A glutamate in a strand of the target, an anti-sigma regulatory factor from Eubacteriales, stood out at this site: the starting nanobody met it with hydrogen bonds, packing and a salt bridge at once. Around it, hydrophobic and acidic side chains mingled across several strands, with a helix alongside.

Target sequence: MKSADTVSLCIPLKAEYVSVVRLTASGVASRAGFDIDSIEDIKVALSEVLGKIIENQPSIDRINIDFVLQGDGISVNIDIPESIPDLFNNEEDKFALAIIKSLMDDMEMIRQDHIVITMVKKLGKAV

Starting nanobody: QVQLQESGGGLVQPGGSLRLSCAASGFTFGLHIMSWVRQAPGKGLEVVSDITTNGSTTYYADSVRGRFTISRDNAKNTLYLQMNSLKPEDTAVYYCAKLKIGIEGLDYGYRGPGTQVTVSS

The predicted pose of the binder on its target:
Amino acid sequence: MKSADTVSLCIPLKAEYVSVVRLTASGVASRAGFDIDSIEDIKVALSEVLGKIIENQPSIDRINIDFVLQGDGISVNIDIPESIPDLFNNEEDKFALAIIKSLMDDMEMIRQDHIVITMVKKLGKAV
Amino acid sequence: QVQLQESGGGLVQPGGSLRLSCAASGFTFGLHIMSWVRQAPGKGLEVVSDITTNGSTTYYADSVRGRFTISRDNAKNTLYLQMNSLKPEDTAVYYCAKLKIGIEGLDYGYRGPGTQVTVSS
């Protein structure tokens, strides 16, 4: 009961690689037993988050994304070792944030001298 | 309903050590970031340390870096904080927290009742 699978992806932080993240999410979520609608929700949420990160032009060249499978769900974890004060902290980002929160069951963010974003989707939601 | 229960606080002399524990229930612990935050007398909340879902990445406030170690045991739904080389400045109520994103900053609405740590000679 204690094993959790992690799939880690390190890609260039560029718009053209968002599709690679989406394909990976599709594969991981499919193996975890998510239905098509839930997989699409995860992919759209990732596109929104990565799009906003890219717009803020952080100094990093690459980004790490961890897909953690445990129990009844998946978490998608993004870790940026630098401060981005404006990320999801301004009026222009409110729409994107609302979209993500409507698609995922939980969203968590640490914004200190670093950024950690976690988005959670649970299996077996009642229709 | 998220439930968090801290333990392991107490009175200790400067240079001493304590290990805090936090028992979690009501959510799938291993899918979430966890944090220790503290509140010194008359001060606001300070983030002490954060740990990612699988424990692969940890972060520490500058005031505790090198002295404190955060860890988690997802099989036991437990978060830990090992506190070494304690200083009087570490005196505070320590809270285990499950953070939520807010529009204007951090939201610590999911935290336990806290455990008191007092460092005094």

Every structure and outcome here was computed, so the rankings reflect predicted interfaces and not measured affinities. Numbering is sequential along each chain and follows no antibody scheme. The glutamate was target Glu108, contacted by binder His32, Ile33 and Lys98. Each mutant was made from, and compared with, the best design up to that point, called the incumbent.

## T28S and I101A

The double mutant T28S, I101A came out behind the starting design in the prediction. In CDR1, serine kept the hydrogen bond to target Asp72. In CDR3, Ile101 had packed against target Met107 and Met109; alanine reached only Met107, with which it also made a backbone hydrogen bond. Lost hydrophobic contact was a plausible cost, but the two mutations were not separated.

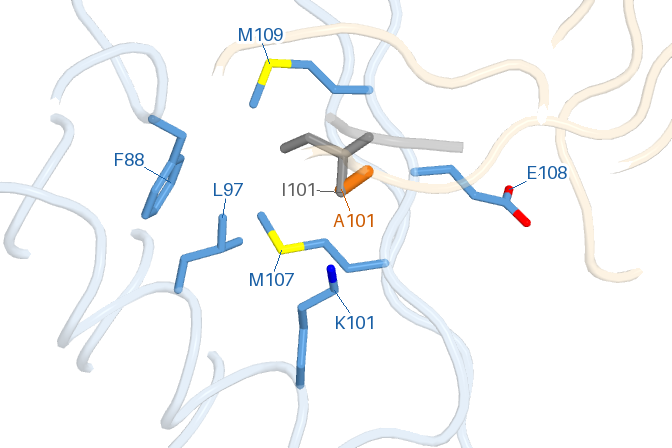
I101A near target Met107 and Met109, with the old side chain in gray, the new one in orange and target residues in blue. Dashes in these pictures mark polar contacts in a single prediction; the discussion ignores those that don't recur across predictions.

## T53Q

T53Q, in CDR2, was predicted to be tolerated, ranking about level, and the starting design stayed the incumbent. Glutamine hydrogen-bonded to target Asn77 as threonine had. The longer polar side chain apparently did the same job, and new contacts from binder Leu31 and Ile101 brought no net benefit.

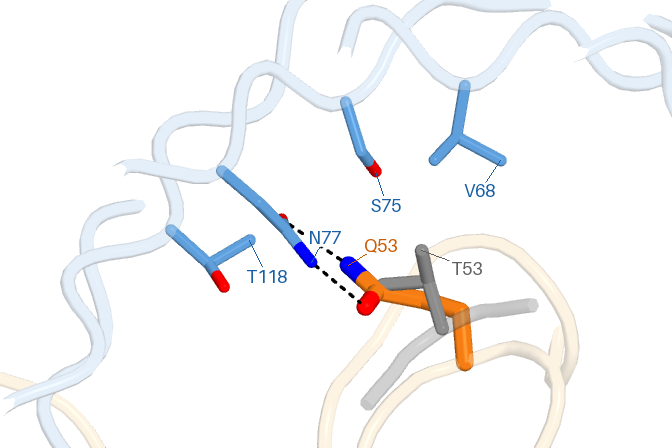
T53Q beside target Val68, Ser75 and Asn77.

## L106E

The modelled interface held steady with L106E in CDR3, and the mutation was not kept. Leucine had only grazed target Met109 and Arg111, and glutamate found no lasting partner. Indifference to so different a side chain suggested that this position contributed little.

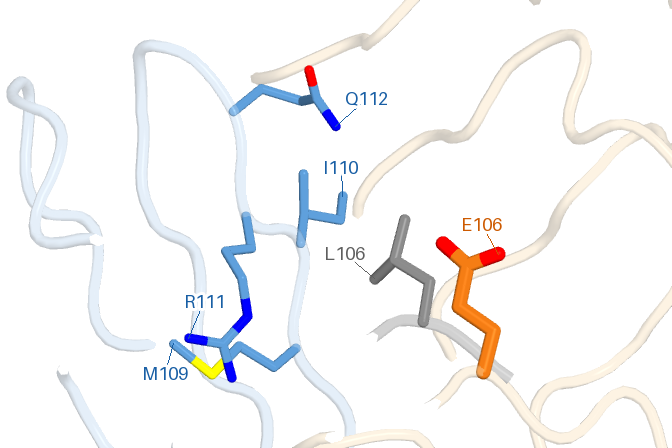
L106E with target Met109, Ile110, Arg111 and Gln112.

## T52S

With T52S in CDR2, the modelled interface improved, and this mutant became the incumbent. Threonine had rested against target Val116, whereas serine only brushed Val116 and Ile110. Binder Thr57 now packed against target Val116, binder Ile33 against target Met109 and binder Thr28 against target Gln70. Removing a methyl group may have let these residues settle closer, although binder Tyr59 lost its packing with target His114 and binder Lys98 its salt bridge to target Glu108.

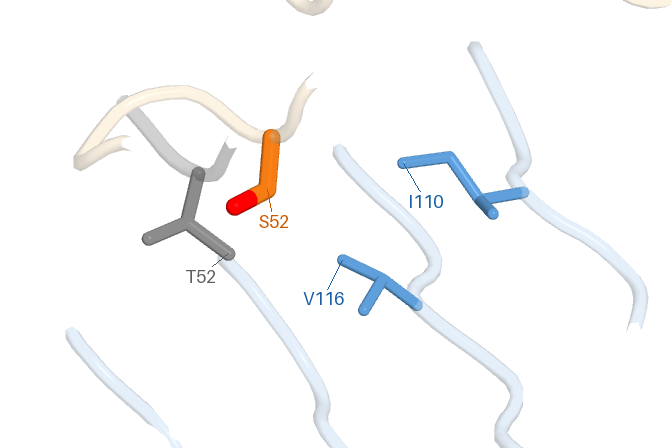
T52S next to target Ile110 and Val116.

## S52N

S52N was predicted to be damaging, so serine stayed. Asparagine made only glancing contact with target Asp79 and Val116, and the return of the salt bridge from binder Lys98 to target Glu108 did not compensate. With both threonine and asparagine behind serine, the position seemed to prefer a small side chain.

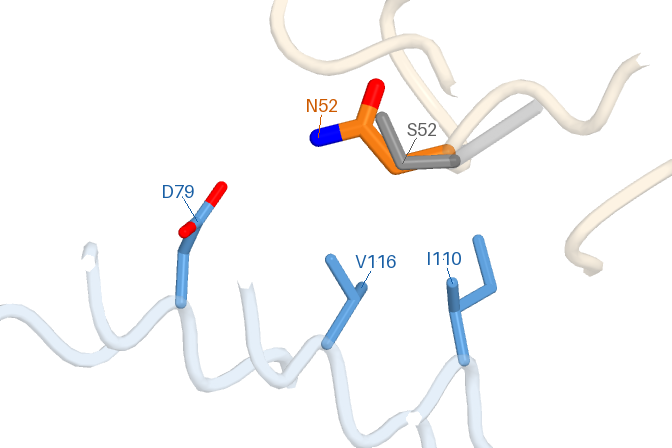
S52N with target Asp79, Ile110 and Val116.

## H32Y

The CDR1 mutant H32Y was predicted to bind more weakly than the incumbent. Both rings lay against target Asp106, Glu108 and Val120, but tyrosine hydrogen-bonded to Asp106 where histidine had bonded to Glu108. Binder Ile101 also lost its packing against that glutamate. The longer ring probably preserved the general fit while placing its polar group less usefully.

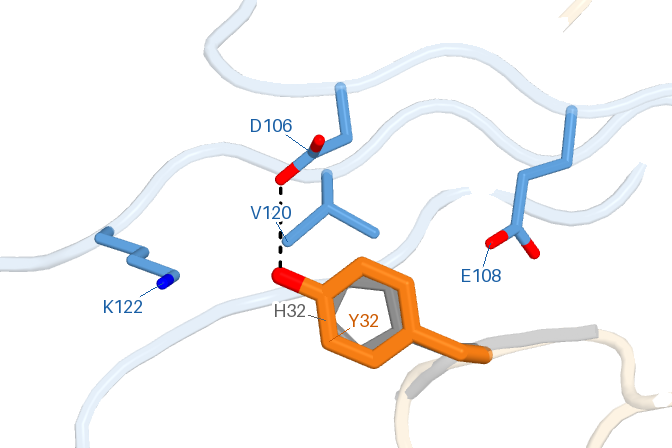
H32Y among target Asp106, Glu108 and Val120.

## T57E

The modelled interface deteriorated sharply with T57E in CDR2. Glutamate kept threonine's contact with target Val116 and added packing and a hydrogen bond with target His114, but its carboxylate lay close to target Asp79. Repulsion between the two acids likely outweighed the added contacts.

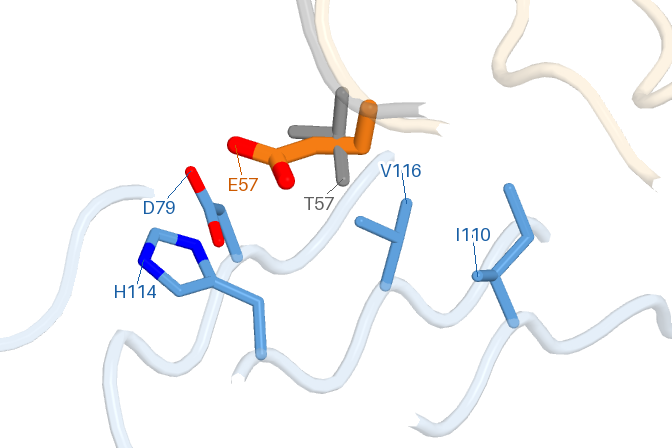
T57E near target Asp79, His114 and Val116.

## H32M

H32M came out far behind in the prediction, and the mutant could not be placed reliably on the target. Methionine is flexible and has neither a flat ring nor a side-chain hydrogen-bond donor for target Glu108. Together with the tyrosine result, this suggested that histidine's shape and polar contact both mattered.

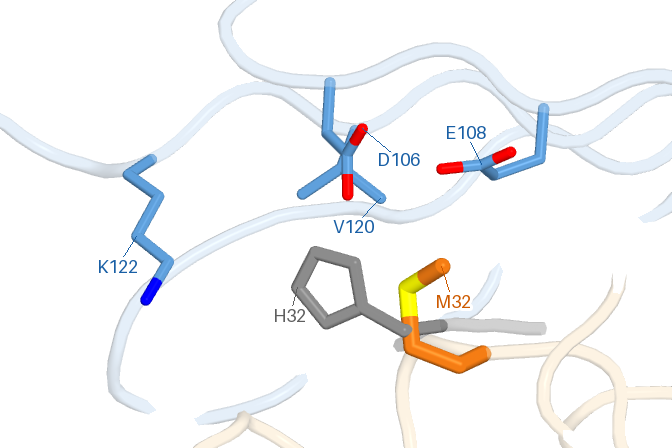
H32M with target Asp106, Glu108 and Val120.

## T28N

T28N was predicted to be severely damaging. Asparagine retained the hydrogen bond to target Asp72 but gave up threonine's packing against target Gln70. The branched threonine may have fitted this strand and loop better, though so modest a change in contacts hardly explained the size of the drop.

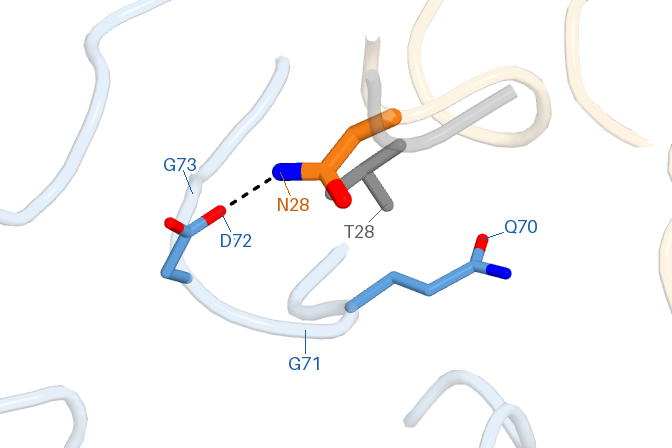
T28N beside target Gln70, Gly71, Asp72 and Gly73.

## T28Y and E104Y

Combining T28Y in CDR1 with E104Y in CDR3 gave a mutant predicted to bind more weakly. Binder Tyr28 spread over target Gln70, Gly71 and Asp72, but lacked threonine's hydrogen bond to the aspartate. Binder Glu104 had formed a salt bridge with target Lys94 on the helix, while its replacement made no persistent contact. Either lost polar interaction could have been responsible.

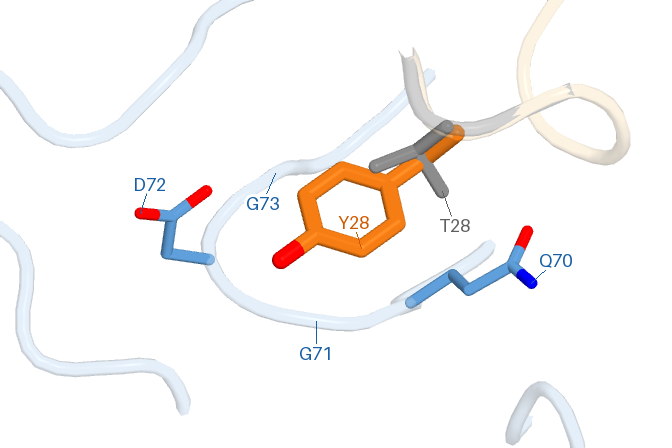
T28Y with target Gln70, Gly71 and Asp72.

## N54H and G102Y

The pair N54H and G102Y fell far behind the incumbent in the prediction. In CDR2, histidine exchanged a faint contact with target Asp66 for a hydrogen bond to Thr6 and packing against Val68. In CDR3, glycine had skimmed target Leu97 and Lys101, whereas tyrosine lay against target Met109. Meanwhile, binder Ile101 lost its backbone hydrogen bonds to target Lys101 and Met107. The bulky ring may have disturbed its neighbor, but neither mutation was tested alone.

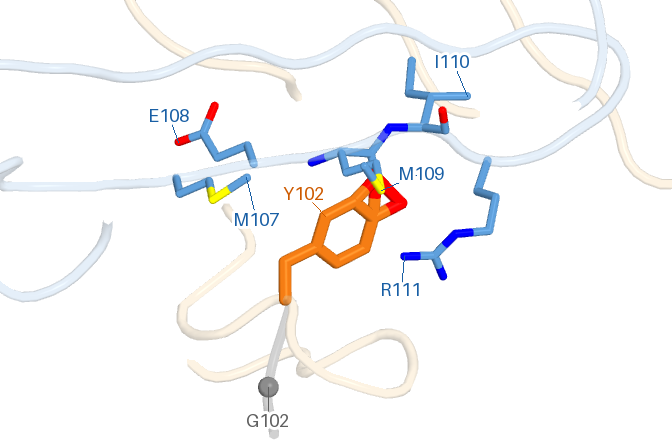
G102Y near target Met107, Glu108 and Met109, with the old binder laid onto the new pose.

## T28K

The T28K mutant was predicted to bind much more weakly. A lysine near target Asp72 might have been expected to form a salt bridge, yet no dependable model of the complex emerged. A long, flexible chain perhaps could not reproduce threonine's compact fit against target Gln70 and Asp72.

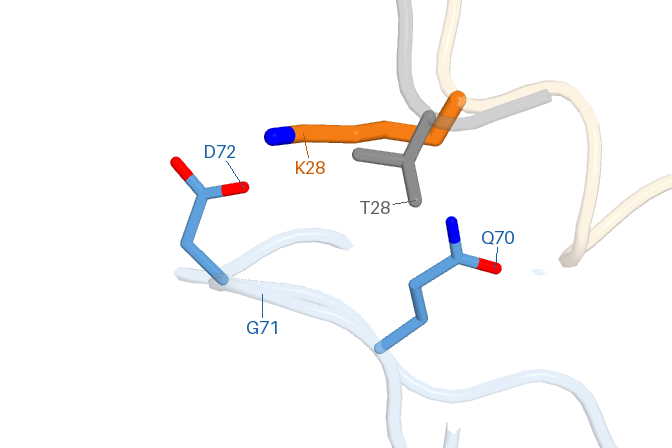
T28K beside target Gln70, Gly71 and Asp72.

## D50L

D50L, in CDR2, was predicted to be highly damaging. Aspartate had packed against target Ile110, seemingly a natural partner for leucine, but the mutant's position on the target was left uncertain. That contact did not explain the result; the aspartate may also have supported the nanobody's own local structure.

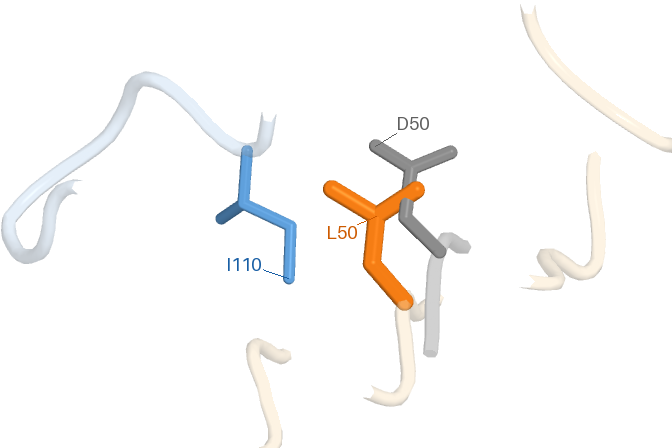
D50L next to target Ile110.

## L31N

With L31N in CDR1, the modelled interface deteriorated drastically. Leucine had nestled among target Val68, Gln70, Gly73, Ile74, Ser75 and Val120, and the mutant yielded no trustworthy binding arrangement. Asparagine is similar in size but polar, and was probably costly to bury against this partly hydrophobic patch.

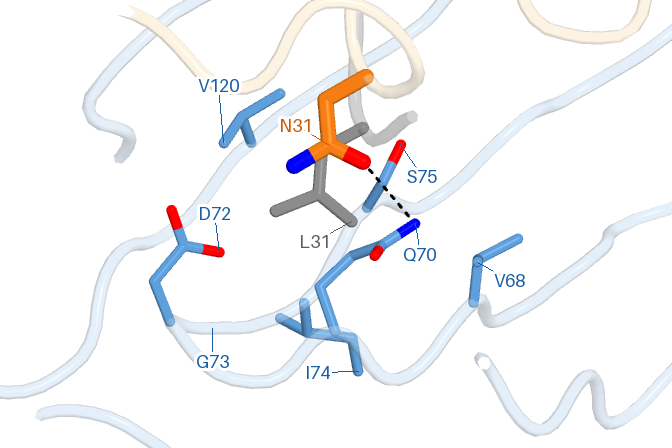
L31N among target Val68, Gln70, Ile74, Ser75 and Val120.

## I33A and S52T

I33A together with the reversion S52T came out behind in the prediction. Binder Ile33 had packed against target Glu108, Met109, Ile110 and Thr118, and made a backbone hydrogen bond to Glu108; alanine kept only marginal contacts. Binder Thr52 again leaned on target Val116. Losing isoleucine's bulk plausibly hurt, but threonine had already ranked below serine, so the alanine could not be singled out.

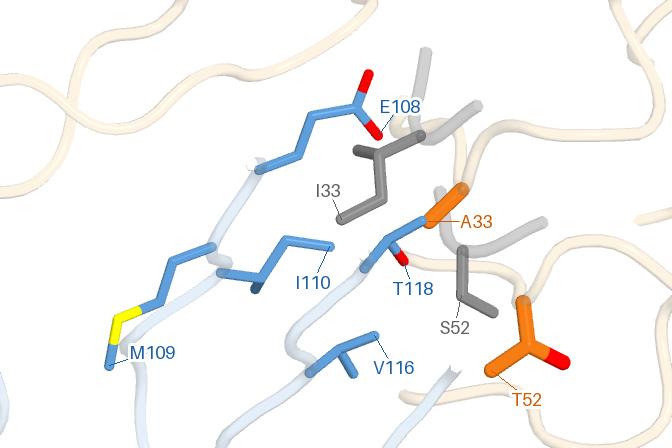
I33A and S52T with target Glu108, Met109, Ile110, Val116 and Thr118.

## T53N

T53N was predicted to be advantageous and joined T52S in a new incumbent. Threonine's hydrogen bond to target Asn77 disappeared, leaving asparagine in light contact with target Val68, Ser75 and Asn77. The contacts did not account for the gain. Glutamine had kept the bond without benefit, so it appeared dispensable.

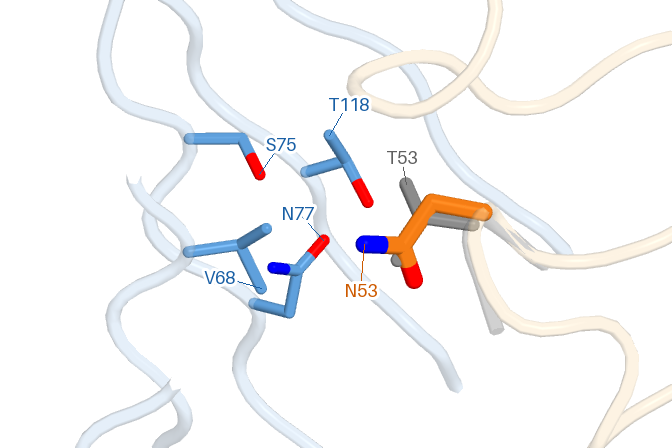
T53N near target Val68, Ser75 and Asn77.

## K100G and G102T

The CDR3 double mutant K100G, G102T was predicted to bind more tightly, and both mutations were carried forward. Glycine gave up lysine's salt bridge to target Asp106 and only grazed target Met107, while binder Thr102 lightly touched target Leu97. Binder Ile103 also lost its packing with target Ala98, and binder Glu104 its salt bridge to target Lys94. These losses could not explain an improvement. Moving the flexible glycine to the other side of binder Ile101 may have eased the loop's fit, but neither mutation could be credited separately.

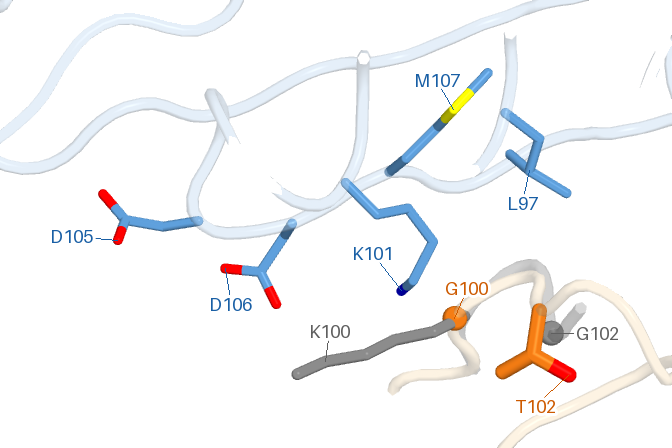
K100G and G102T with target Leu97, Lys101, Asp106 and Met107.

## I101N

The modelled interface deteriorated greatly with I101N, and the incumbent stood. Isoleucine had packed against target Leu97, Met107 and Met109. Asparagine still made hydrogen bonds with target Lys101 and the Met107 backbone, but supplied none of that packing. The nanobody shifted, gaining CDR2 hydrogen bonds to target Asp66, Ser75 and Asp79 while losing contacts with target Asp106, Ile110 and Gln112. Added polar bonds apparently could not replace a hydrophobic anchor between helix and strand.

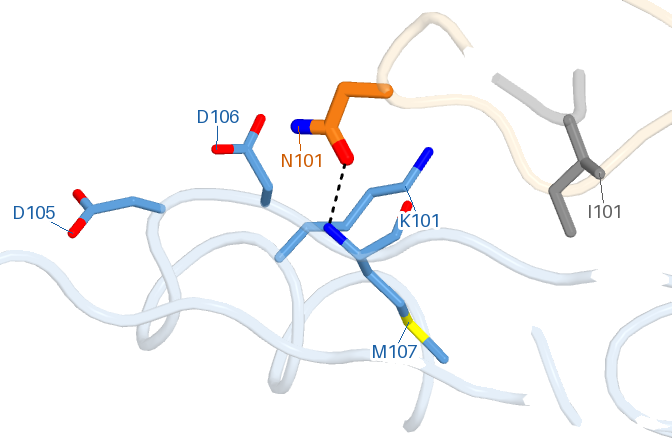
I101N near target Lys101, Asp106 and Met107, with the old binder laid onto the new pose.

## The resulting design

The best design overall carried T52S, T53N, K100G and G102T. It came out far ahead of the start in the prediction, with a confidently modelled interface.

Final sequence: QVQLQESGGGLVQPGGSLRLSCAASGFTFGLHIMSWVRQAPGKGLEVVSDISNNGSTTYYADSVRGRFTISRDNAKNTLYLQMNSLKPEDTAVYYCAKLGITIEGLDYGYRGPGTQVTVSS

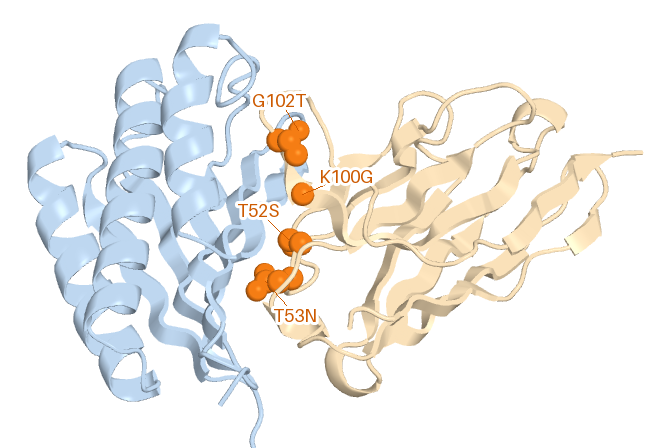
The whole final complex, with the target in pale blue, the binder in pale orange and side chains that differ from the start as orange spheres.

## What the predictions favored

The predictions favored hydrophobic side chains at binder Leu31, on the patch around target Val68 and Val120, and at binder Ile101, against target Leu97, Met107 and Met109. Asparagine was very damaging at either. Binder Ile33 also packed broadly, though its contribution was not isolated. Among the binder's polar residues, His32 was preferred opposite target Glu108, Thr28 beside target Gln70 and Asp72, and Asp50 over leucine next to target Ile110.

The gains came from lightly contacting binder positions near these residues: a small serine at 52, asparagine at 53, and glycine at 100 paired with threonine at 102. The predictions argued against an acid at binder position 57, close to target Asp79, and, less certainly, against a bulky ring at binder position 102. Extra hydrogen bonds or salt bridges did not by themselves signal a better design; the favored binders kept their hydrophobic anchors and had compact side chains around them.